# Design review of a nanobody against isochorismatase

The site on this isochorismatase, from an Acidimicrobiaceae bacterium, posed a mixed chemical problem. A binder had to cover aromatic and methionine side chains while accommodating nearby lysines, histidines and exposed backbone, polar groups that are costly to bury without a partner. All structures and binding outcomes described here were predicted by computation, and none came from an assay.

Target sequence: MFISIDPETKTASIQEPEVLTAFHIESPEHNEDAVASIIGNGAEAAEDAHVWVSIEWITRNVEGEVSSNWREDFSGMVQYATSKGWVNESETHLKAHIKVD

Starting nanobody: EVQLVESGGGLVQPGRSLTLSCAASGFTVSDYTMGWYRQAPGKQRELVAAIVGGVINYADSVKGRFTISRDNAKNSIYLQMNSLRPEDTALYYCAAWDLVGILEDGYWGQGTQVTVSS

Predicted structure:
């Protein structure tokens, strides 16, 4: 799963939502604050070309596009990410690295 | 020192099976996303299969034919490849990466060649 950023239209879209073995941002824009602003919905810049992405925003955006098992599988991915320190303390945001297209 | 060592590649006829192995050292396989990538000549490297925690993903082209597995006791992952086709011919790489990181910053093996030809 990755978030595709279009800085010209200022839009973000979730791609490959059924692929739960990767989570990153694909963007021509590298600035964490700019990317977080385009995503919106409580996204926040993090260190070293990362952005904190709202878990609620992810689940809302993929609604109707994923299988019935997706929520269970996604919960497993988030649980793993929590054990690695890639989920914030309030468990509302998941960390994603910005990859330049 | 991190190492990933692939083995089990070879020449097989279409419709046959092959099992690839990847032995990891310098880290624990359960602490990473582990996967198999392949690259055919003149093509971009593509994901074949990946495993993280209890989650498994496959490329659409291999679903139902290939199975990834992890053996934590042997610190290894495997790729069972059934019903092999000529288009599966590629150099197969074992890789380890962080779920939220960049694949290019991950660890990579040297690759093992799989050739499917009559």
């Amino acid at each position: 799963m990755f978030i595709s950023i279009d800085p010209e239209t200022k839009t973000a879209s979730i791609q490959e939502p059924e692929v739960l073995t990767a989570f990153h941002i694909e963007s021509p824009e590298h600035n964490e604050d700019a990317v977080a602003s385009i995503i919106g919905n409580g996204a926040e810049a993090a260190e070293d070309a990362h952005v904190w992405v709202s878990i609620e925003w992810i689940t809302r955006n993929v609604e109707g596009e994923v299988s019935s098992n997706w929520r269970e599988d996604f919960s497993g991915m988030v649980q793993y990410a929590t054990s690695k320190g890639w989920v914030n303390e309030s468990e509302t945001h998941l960390k994603a690295h910005i990859k330049v297209d | 020192e991190v190492q990933l060592v692939e083995s089990g590649g070879g020449l097989v006829q279409p419709g046959r099976s092959l099992t690839l192995s990847c032995a990891a050292s310098g880290f624990t396989v359960s602490d990473y996303t582990m996967g198999w990538y392949r690259q055919a000549p003149g093509k971009q490297r593509e994901l074949v299969a990946a495993i993280v925690g209890g989650v498994i993903n496959y490329a659409d082209s291999v679903k139902g034919r290939f199975t990834i597995s992890r053996d934590n006791a042997k610190n290894s992952i495997y790729l069972q490849m059934n019903s092999l086709r000529p288009e599966d011919t590629a150099l197969y790489y074992c890789a380890a990466w962080d779920l939220v990181g960049i694949l290019e910053d991950g660890y990579w093996g040297q690759g093992t060649q799989v050739t499917v030809s009559s």

Numbering is sequential along each chain and follows no antibody scheme. In the starting model, the binder's CDR1 and CDR2 met the target loop around Thr21 and the helix carrying Tyr80. CDR3 reached target Trp86 and the strands bearing Phe23, His97 and Lys99. Each mutant was made from the best design so far, initially the starting nanobody.

1. Glu104 to Ile, in CDR3, was inferior by the score. Glutamate had formed a salt bridge with target Lys99, which an uncharged side chain cannot do. The mutant could not be placed reliably, plausibly for want of that pairing.

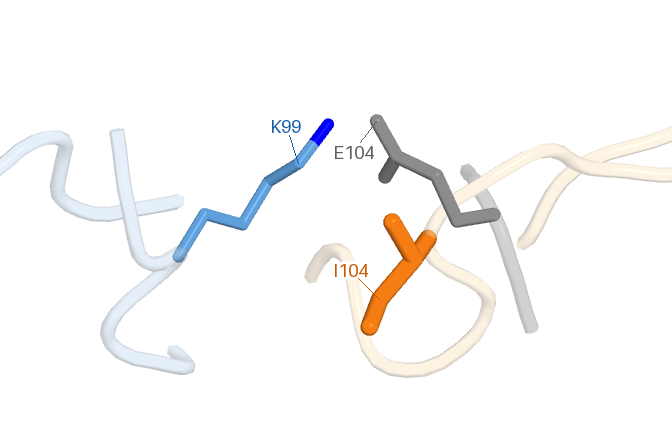
Glu104 to Ile beside target Lys99, with the old side chain gray, the new one orange and target residues blue. These views use one predicted model apiece and draw its polar contacts as dashes; the text follows the consensus of the predictions, so the two can differ.

2. Val100 to Trp, also in CDR3, was expected to hurt. Valine had rested against target Trp86 and Lys95 while its backbone hydrogen-bonded to that of His97. No dependable pose emerged, suggesting that the indole was too bulky for this space.

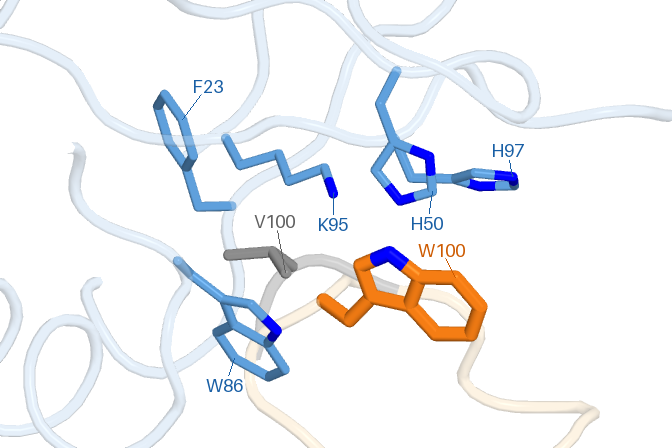
Val100 to Trp among target Phe23, Trp86, Lys95 and His97.

3. Ala50 to Gly, in CDR2, was far superior by the score and was carried forward. Alanine had pressed against target Thr21, which glycine only grazed. Meanwhile, binder Val55 gained contact with target Asp73, and binder Asn57 with target Leu20. Removing the methyl group may have let CDR2 settle more closely.

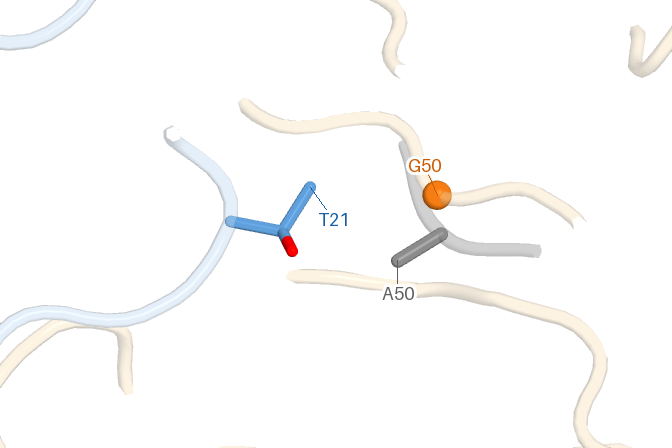
Ala50 to Gly next to target Thr21.

4. Leu103 to Gly, in CDR3, was expected to hurt badly. The leucine had made no consistent target contact, so contacts did not explain why the mutant's placement became uncertain. Glycine may have left the loop too flexible.

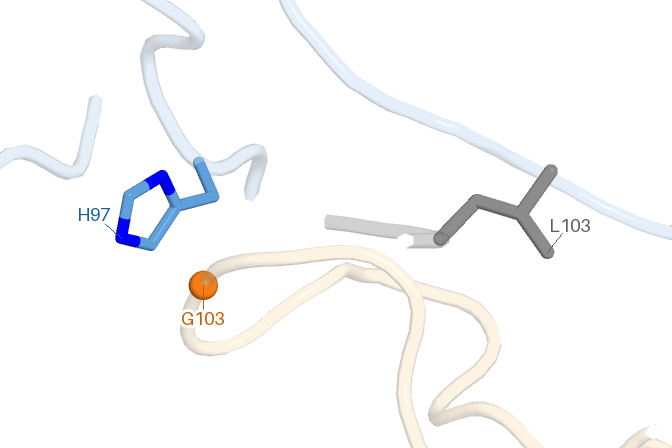
Leu103 to Gly near target His97, with the mutant laid onto the earlier design's pose.

5. Leu99 to Phe, in CDR3, proved far inferior by the score. The ring kept leucine's contacts with target Thr21, Ala22, Met77, Tyr80 and Trp86, and added packing against Phe23. Despite further gains elsewhere, binder Asp31 lost its backbone hydrogen bonds to target Tyr80 and Lys84, and binder Val55 left target Asp73. The larger residue perhaps levered the binder away from the helix.

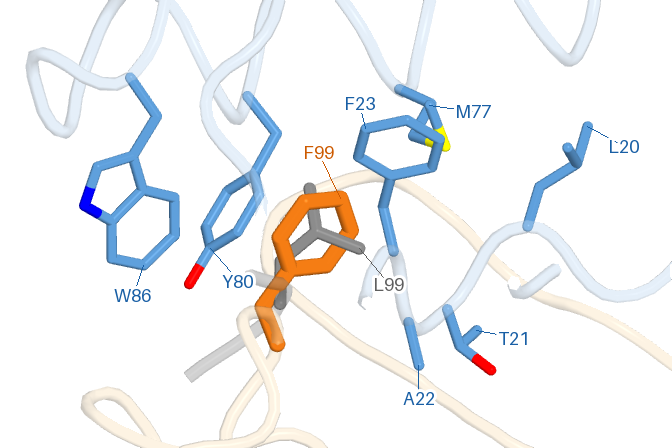
Leu99 to Phe among target Thr21, Phe23, Met77, Tyr80 and Trp86.

6. Glu104 to Ala was expected to hurt greatly. The salt bridge to target Lys99 disappeared, as did contacts elsewhere with target Lys84, Trp86 and Lys95. New contacts with target His97 and His50 apparently could not make up for the missing charge pair.

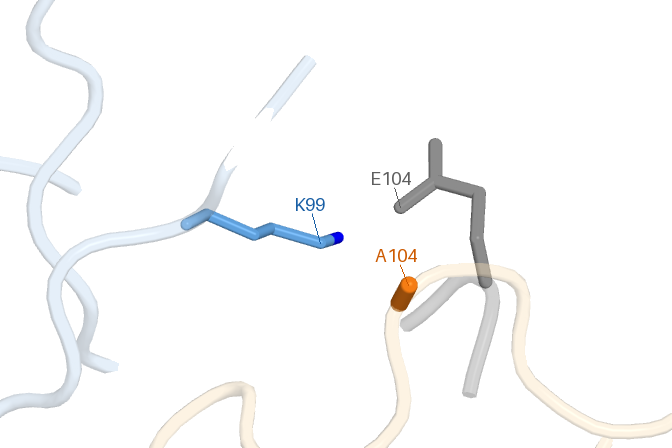
Glu104 to Ala beside target Lys99.

7. Val52 to Leu, in CDR2, gave a mutant far inferior by the score. Valine had touched both target Thr21 and Tyr80, and leucine yielded no trustworthy pose. The gap between loop and helix probably had little room for a longer side chain.

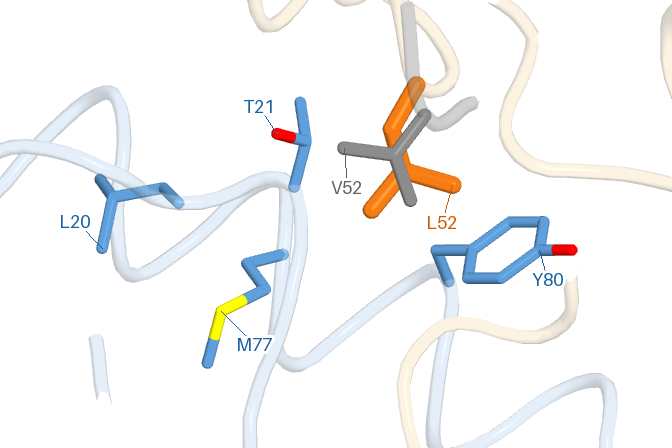
Val52 to Leu with target Leu20, Thr21, Met77 and Tyr80.

8. Gly101 to His, in CDR3, was expected to hurt severely. Glycine had only brushed target His24 and His97, and the mutant found no convincing placement. The imidazole may have crowded those residues, or the loop may have needed glycine's backbone freedom.

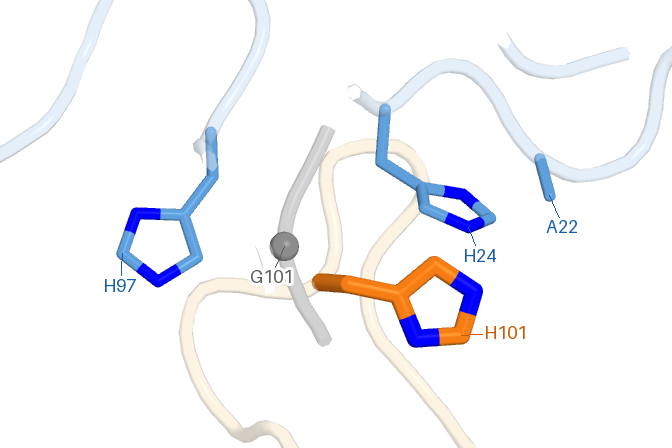
Gly101 to His near target Ala22, His24 and His97.

9. Val100 to Ile was superior by the score and joined Gly50 in the best design so far. Isoleucine kept the packing against target Trp86 and Lys95, although the backbone hydrogen bond to His97 was not seen in this model. Its extra carbon probably filled the space better without tryptophan's bulk.

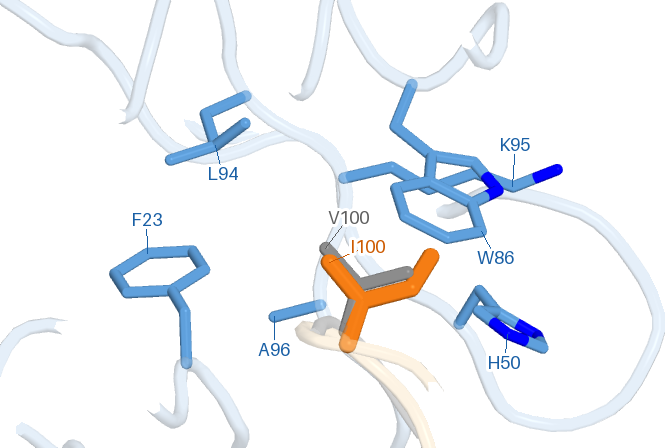
Val100 to Ile among target Phe23, His50, Trp86 and Lys95.

10. Ile102 to Ala, in CDR3, was expected to hurt. Isoleucine had lain against target His97, whereas alanine made no lasting contact, presumably because it was too short to cover the ring.

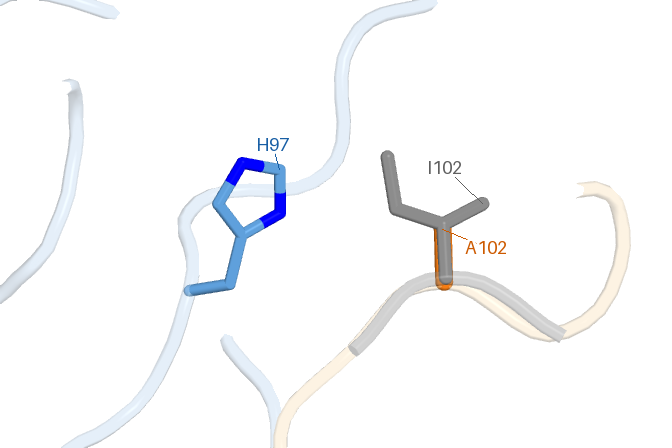
Ile102 to Ala beside target His97.

11. In CDR1, Thr33 to Phe was far inferior by the score. Threonine had sat against target Thr21, and with phenylalanine the complex could not be modelled with confidence. A rigid ring probably did not fit so near the target loop.

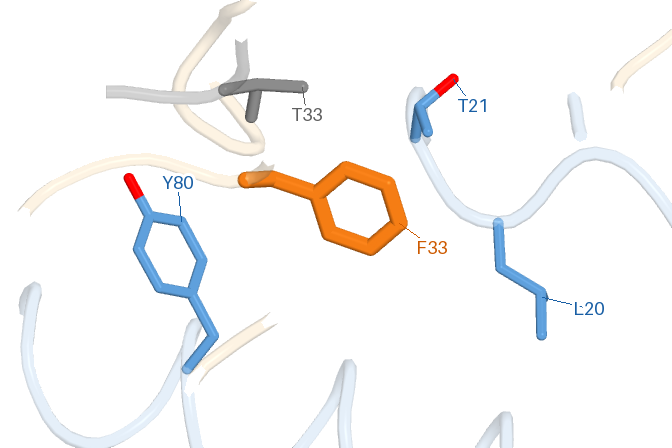
Thr33 to Phe with target Leu20, Thr21 and Tyr80.

12. Thr33 to His was also expected to hurt badly. The contact with target Thr21 again gave way to an uncertain pose. Since polar and nonpolar rings fared alike, size or shape seemed the likelier obstacle.

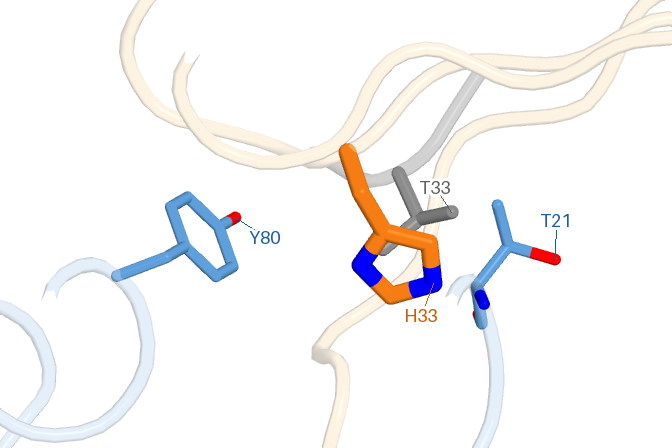
Thr33 to His with target Thr21 and Tyr80.

13. Leu99 to Val came out far inferior by the score. Leucine had spanned from the target loop to Met77, Tyr80 and Trp86, and valine gave no reliable pose. Together with the phenylalanine mutant, this suggested a pocket closely matched to leucine's length and shape.

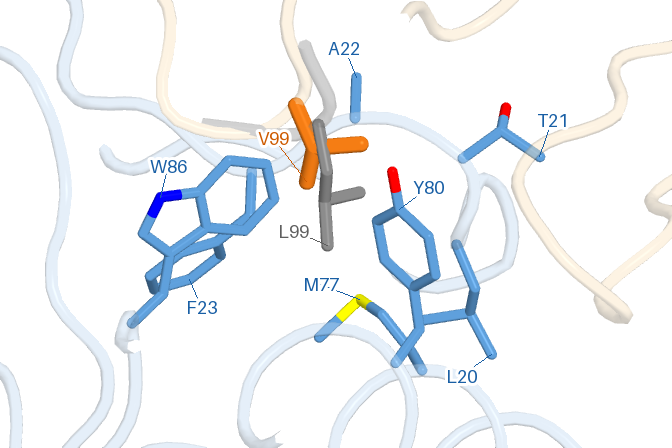
Leu99 to Val among target Thr21, Ala22, Met77, Tyr80 and Trp86.

14. Ile100 to Thr was expected to hurt considerably. Isoleucine's packing against target Trp86 and Lys95 gave way to an ill-defined complex. Threonine branches like valine and isoleucine, so its hydroxyl, in a largely nonpolar contact, was the likely cause.

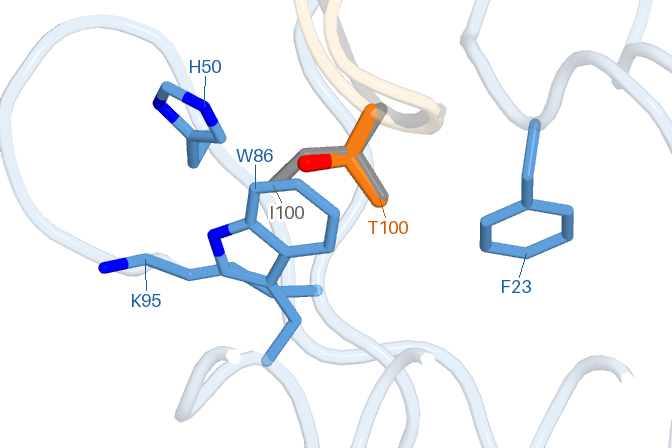
Ile100 to Thr among target Phe23, His50, Trp86 and Lys95.

15. Asn57 to Thr, in CDR2, was expected to help and was kept alongside Gly50 and Ile100. Asparagine had hydrogen-bonded to the backbone of target Glu18, Leu20 and Thr21, a loop that threonine merely skimmed. Binder Trp97, however, gained packing against target Thr21. The smaller residue may have allowed a better seating, though contacts alone did not explain the gain.

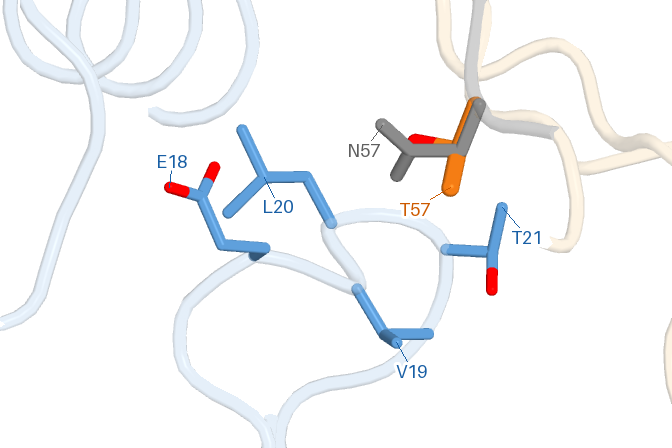
Asn57 to Thr along target Glu18, Val19, Leu20 and Thr21.

16. Val55 to Leu, in CDR2, was about level by the score and was not adopted. Leucine stayed on target Asp73 and exchanged Gly76 for Leu20. Target Thr21 gained packing from binder Leu47 but lost it from binder Thr33 and Trp97, so the changes may have cancelled out.

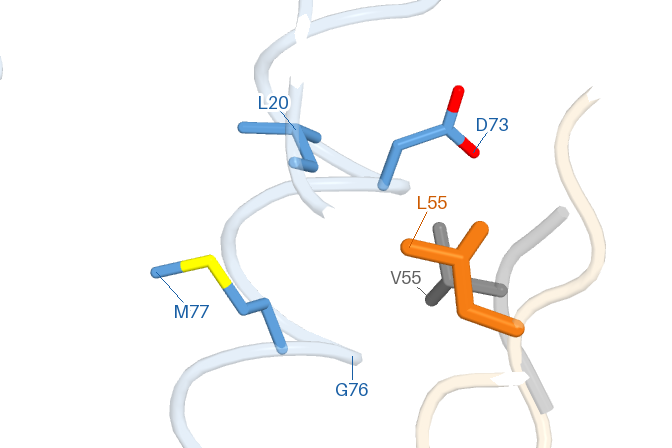
Val55 to Leu with target Leu20, Asp73, Gly76 and Met77.

17. Ile102 to Ser was inferior by the score. Isoleucine by then leaned on both target His97 and Lys99, which serine scarcely reached. As with alanine, lost nonpolar coverage was the probable cost.

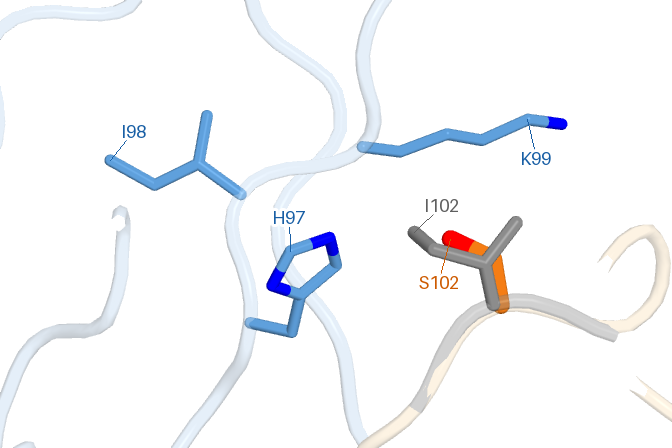
Ile102 to Ser beside target His97, Ile98 and Lys99.

18. Gly50 to Glu was expected to hurt sharply. Where glycine had lightly touched target Thr21, glutamate found no stable partner. The binder shifted, losing hydrogen bonds to target Lys84 and Thr21 and packing against Asp73. This fitted a cramped position where even alanine had been unfavorable.

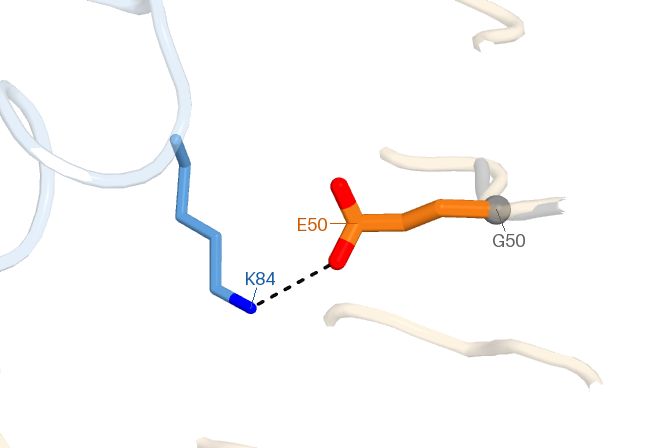
Gly50 to Glu with target Lys84, the old binder laid onto the new pose.

19. Tyr32 to Asp, in CDR1, was far inferior by the score. Both residues made only marginal contact with target Tyr80, so the local change explained little. In CDR3, however, Ile102 lost its packing against target His97 and Lys99, and Glu104 lost its salt bridge. The tyrosine may have helped hold that loop in place.

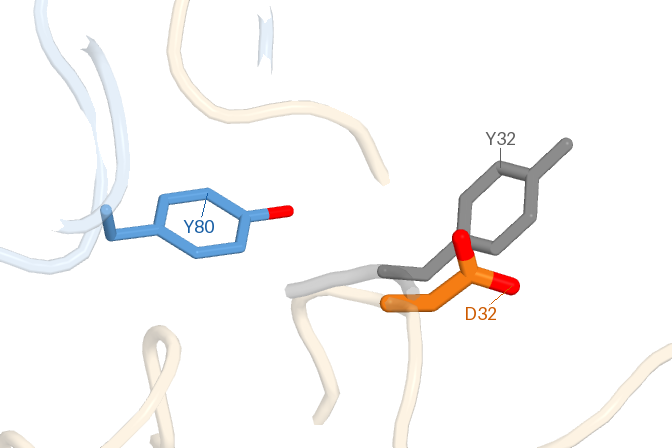
Tyr32 to Asp near target Tyr80.

The best design overall was the mutant from paragraph 15, combining the substitutions Ala50 to Gly, Asn57 to Thr and Val100 to Ile. It was far superior to the start by the score, and its interface was predicted with confidence.

Final nanobody: EVQLVESGGGLVQPGRSLTLSCAASGFTVSDYTMGWYRQAPGKQRELVAGIVGGVITYADSVKGRFTISRDNAKNSIYLQMNSLRPEDTALYYCAAWDLIGILEDGYWGQGTQVTVSS

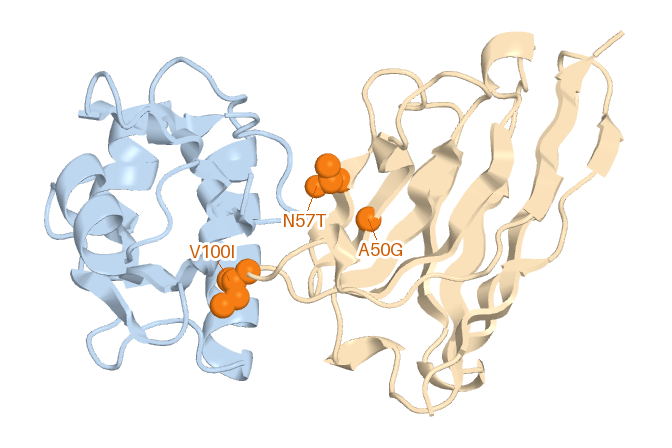
The whole final complex, with the target pale blue, the binder pale orange and side chains that differ from the start as orange spheres.

Against this target, the predictions favored a closely fitted, largely aliphatic CDR3. Binder Leu99 filled the space beside target Met77, Tyr80 and Trp86, and binder Ile100 lay against target Trp86 and Lys95. In the final model, their backbones paired with target Phe23 and His97, respectively. The predictions also preferred a sizeable nonpolar side chain at binder position 102, over target His97, and an acidic one at 104, opposite target Lys99.

Around target Thr21, predicted binding was best with compact binder residues: Thr33, Gly50, Val52 and Thr57. Position 55 accepted valine or leucine. Binder Tyr32, Gly101 and Leu103 appeared worth keeping despite little direct contact. The predictions argued against rings at 33 and 99 to 101, added bulk at 50 or 52, shorter side chains at 99 or 102, a polar one at 100, and removal of the charge at 104.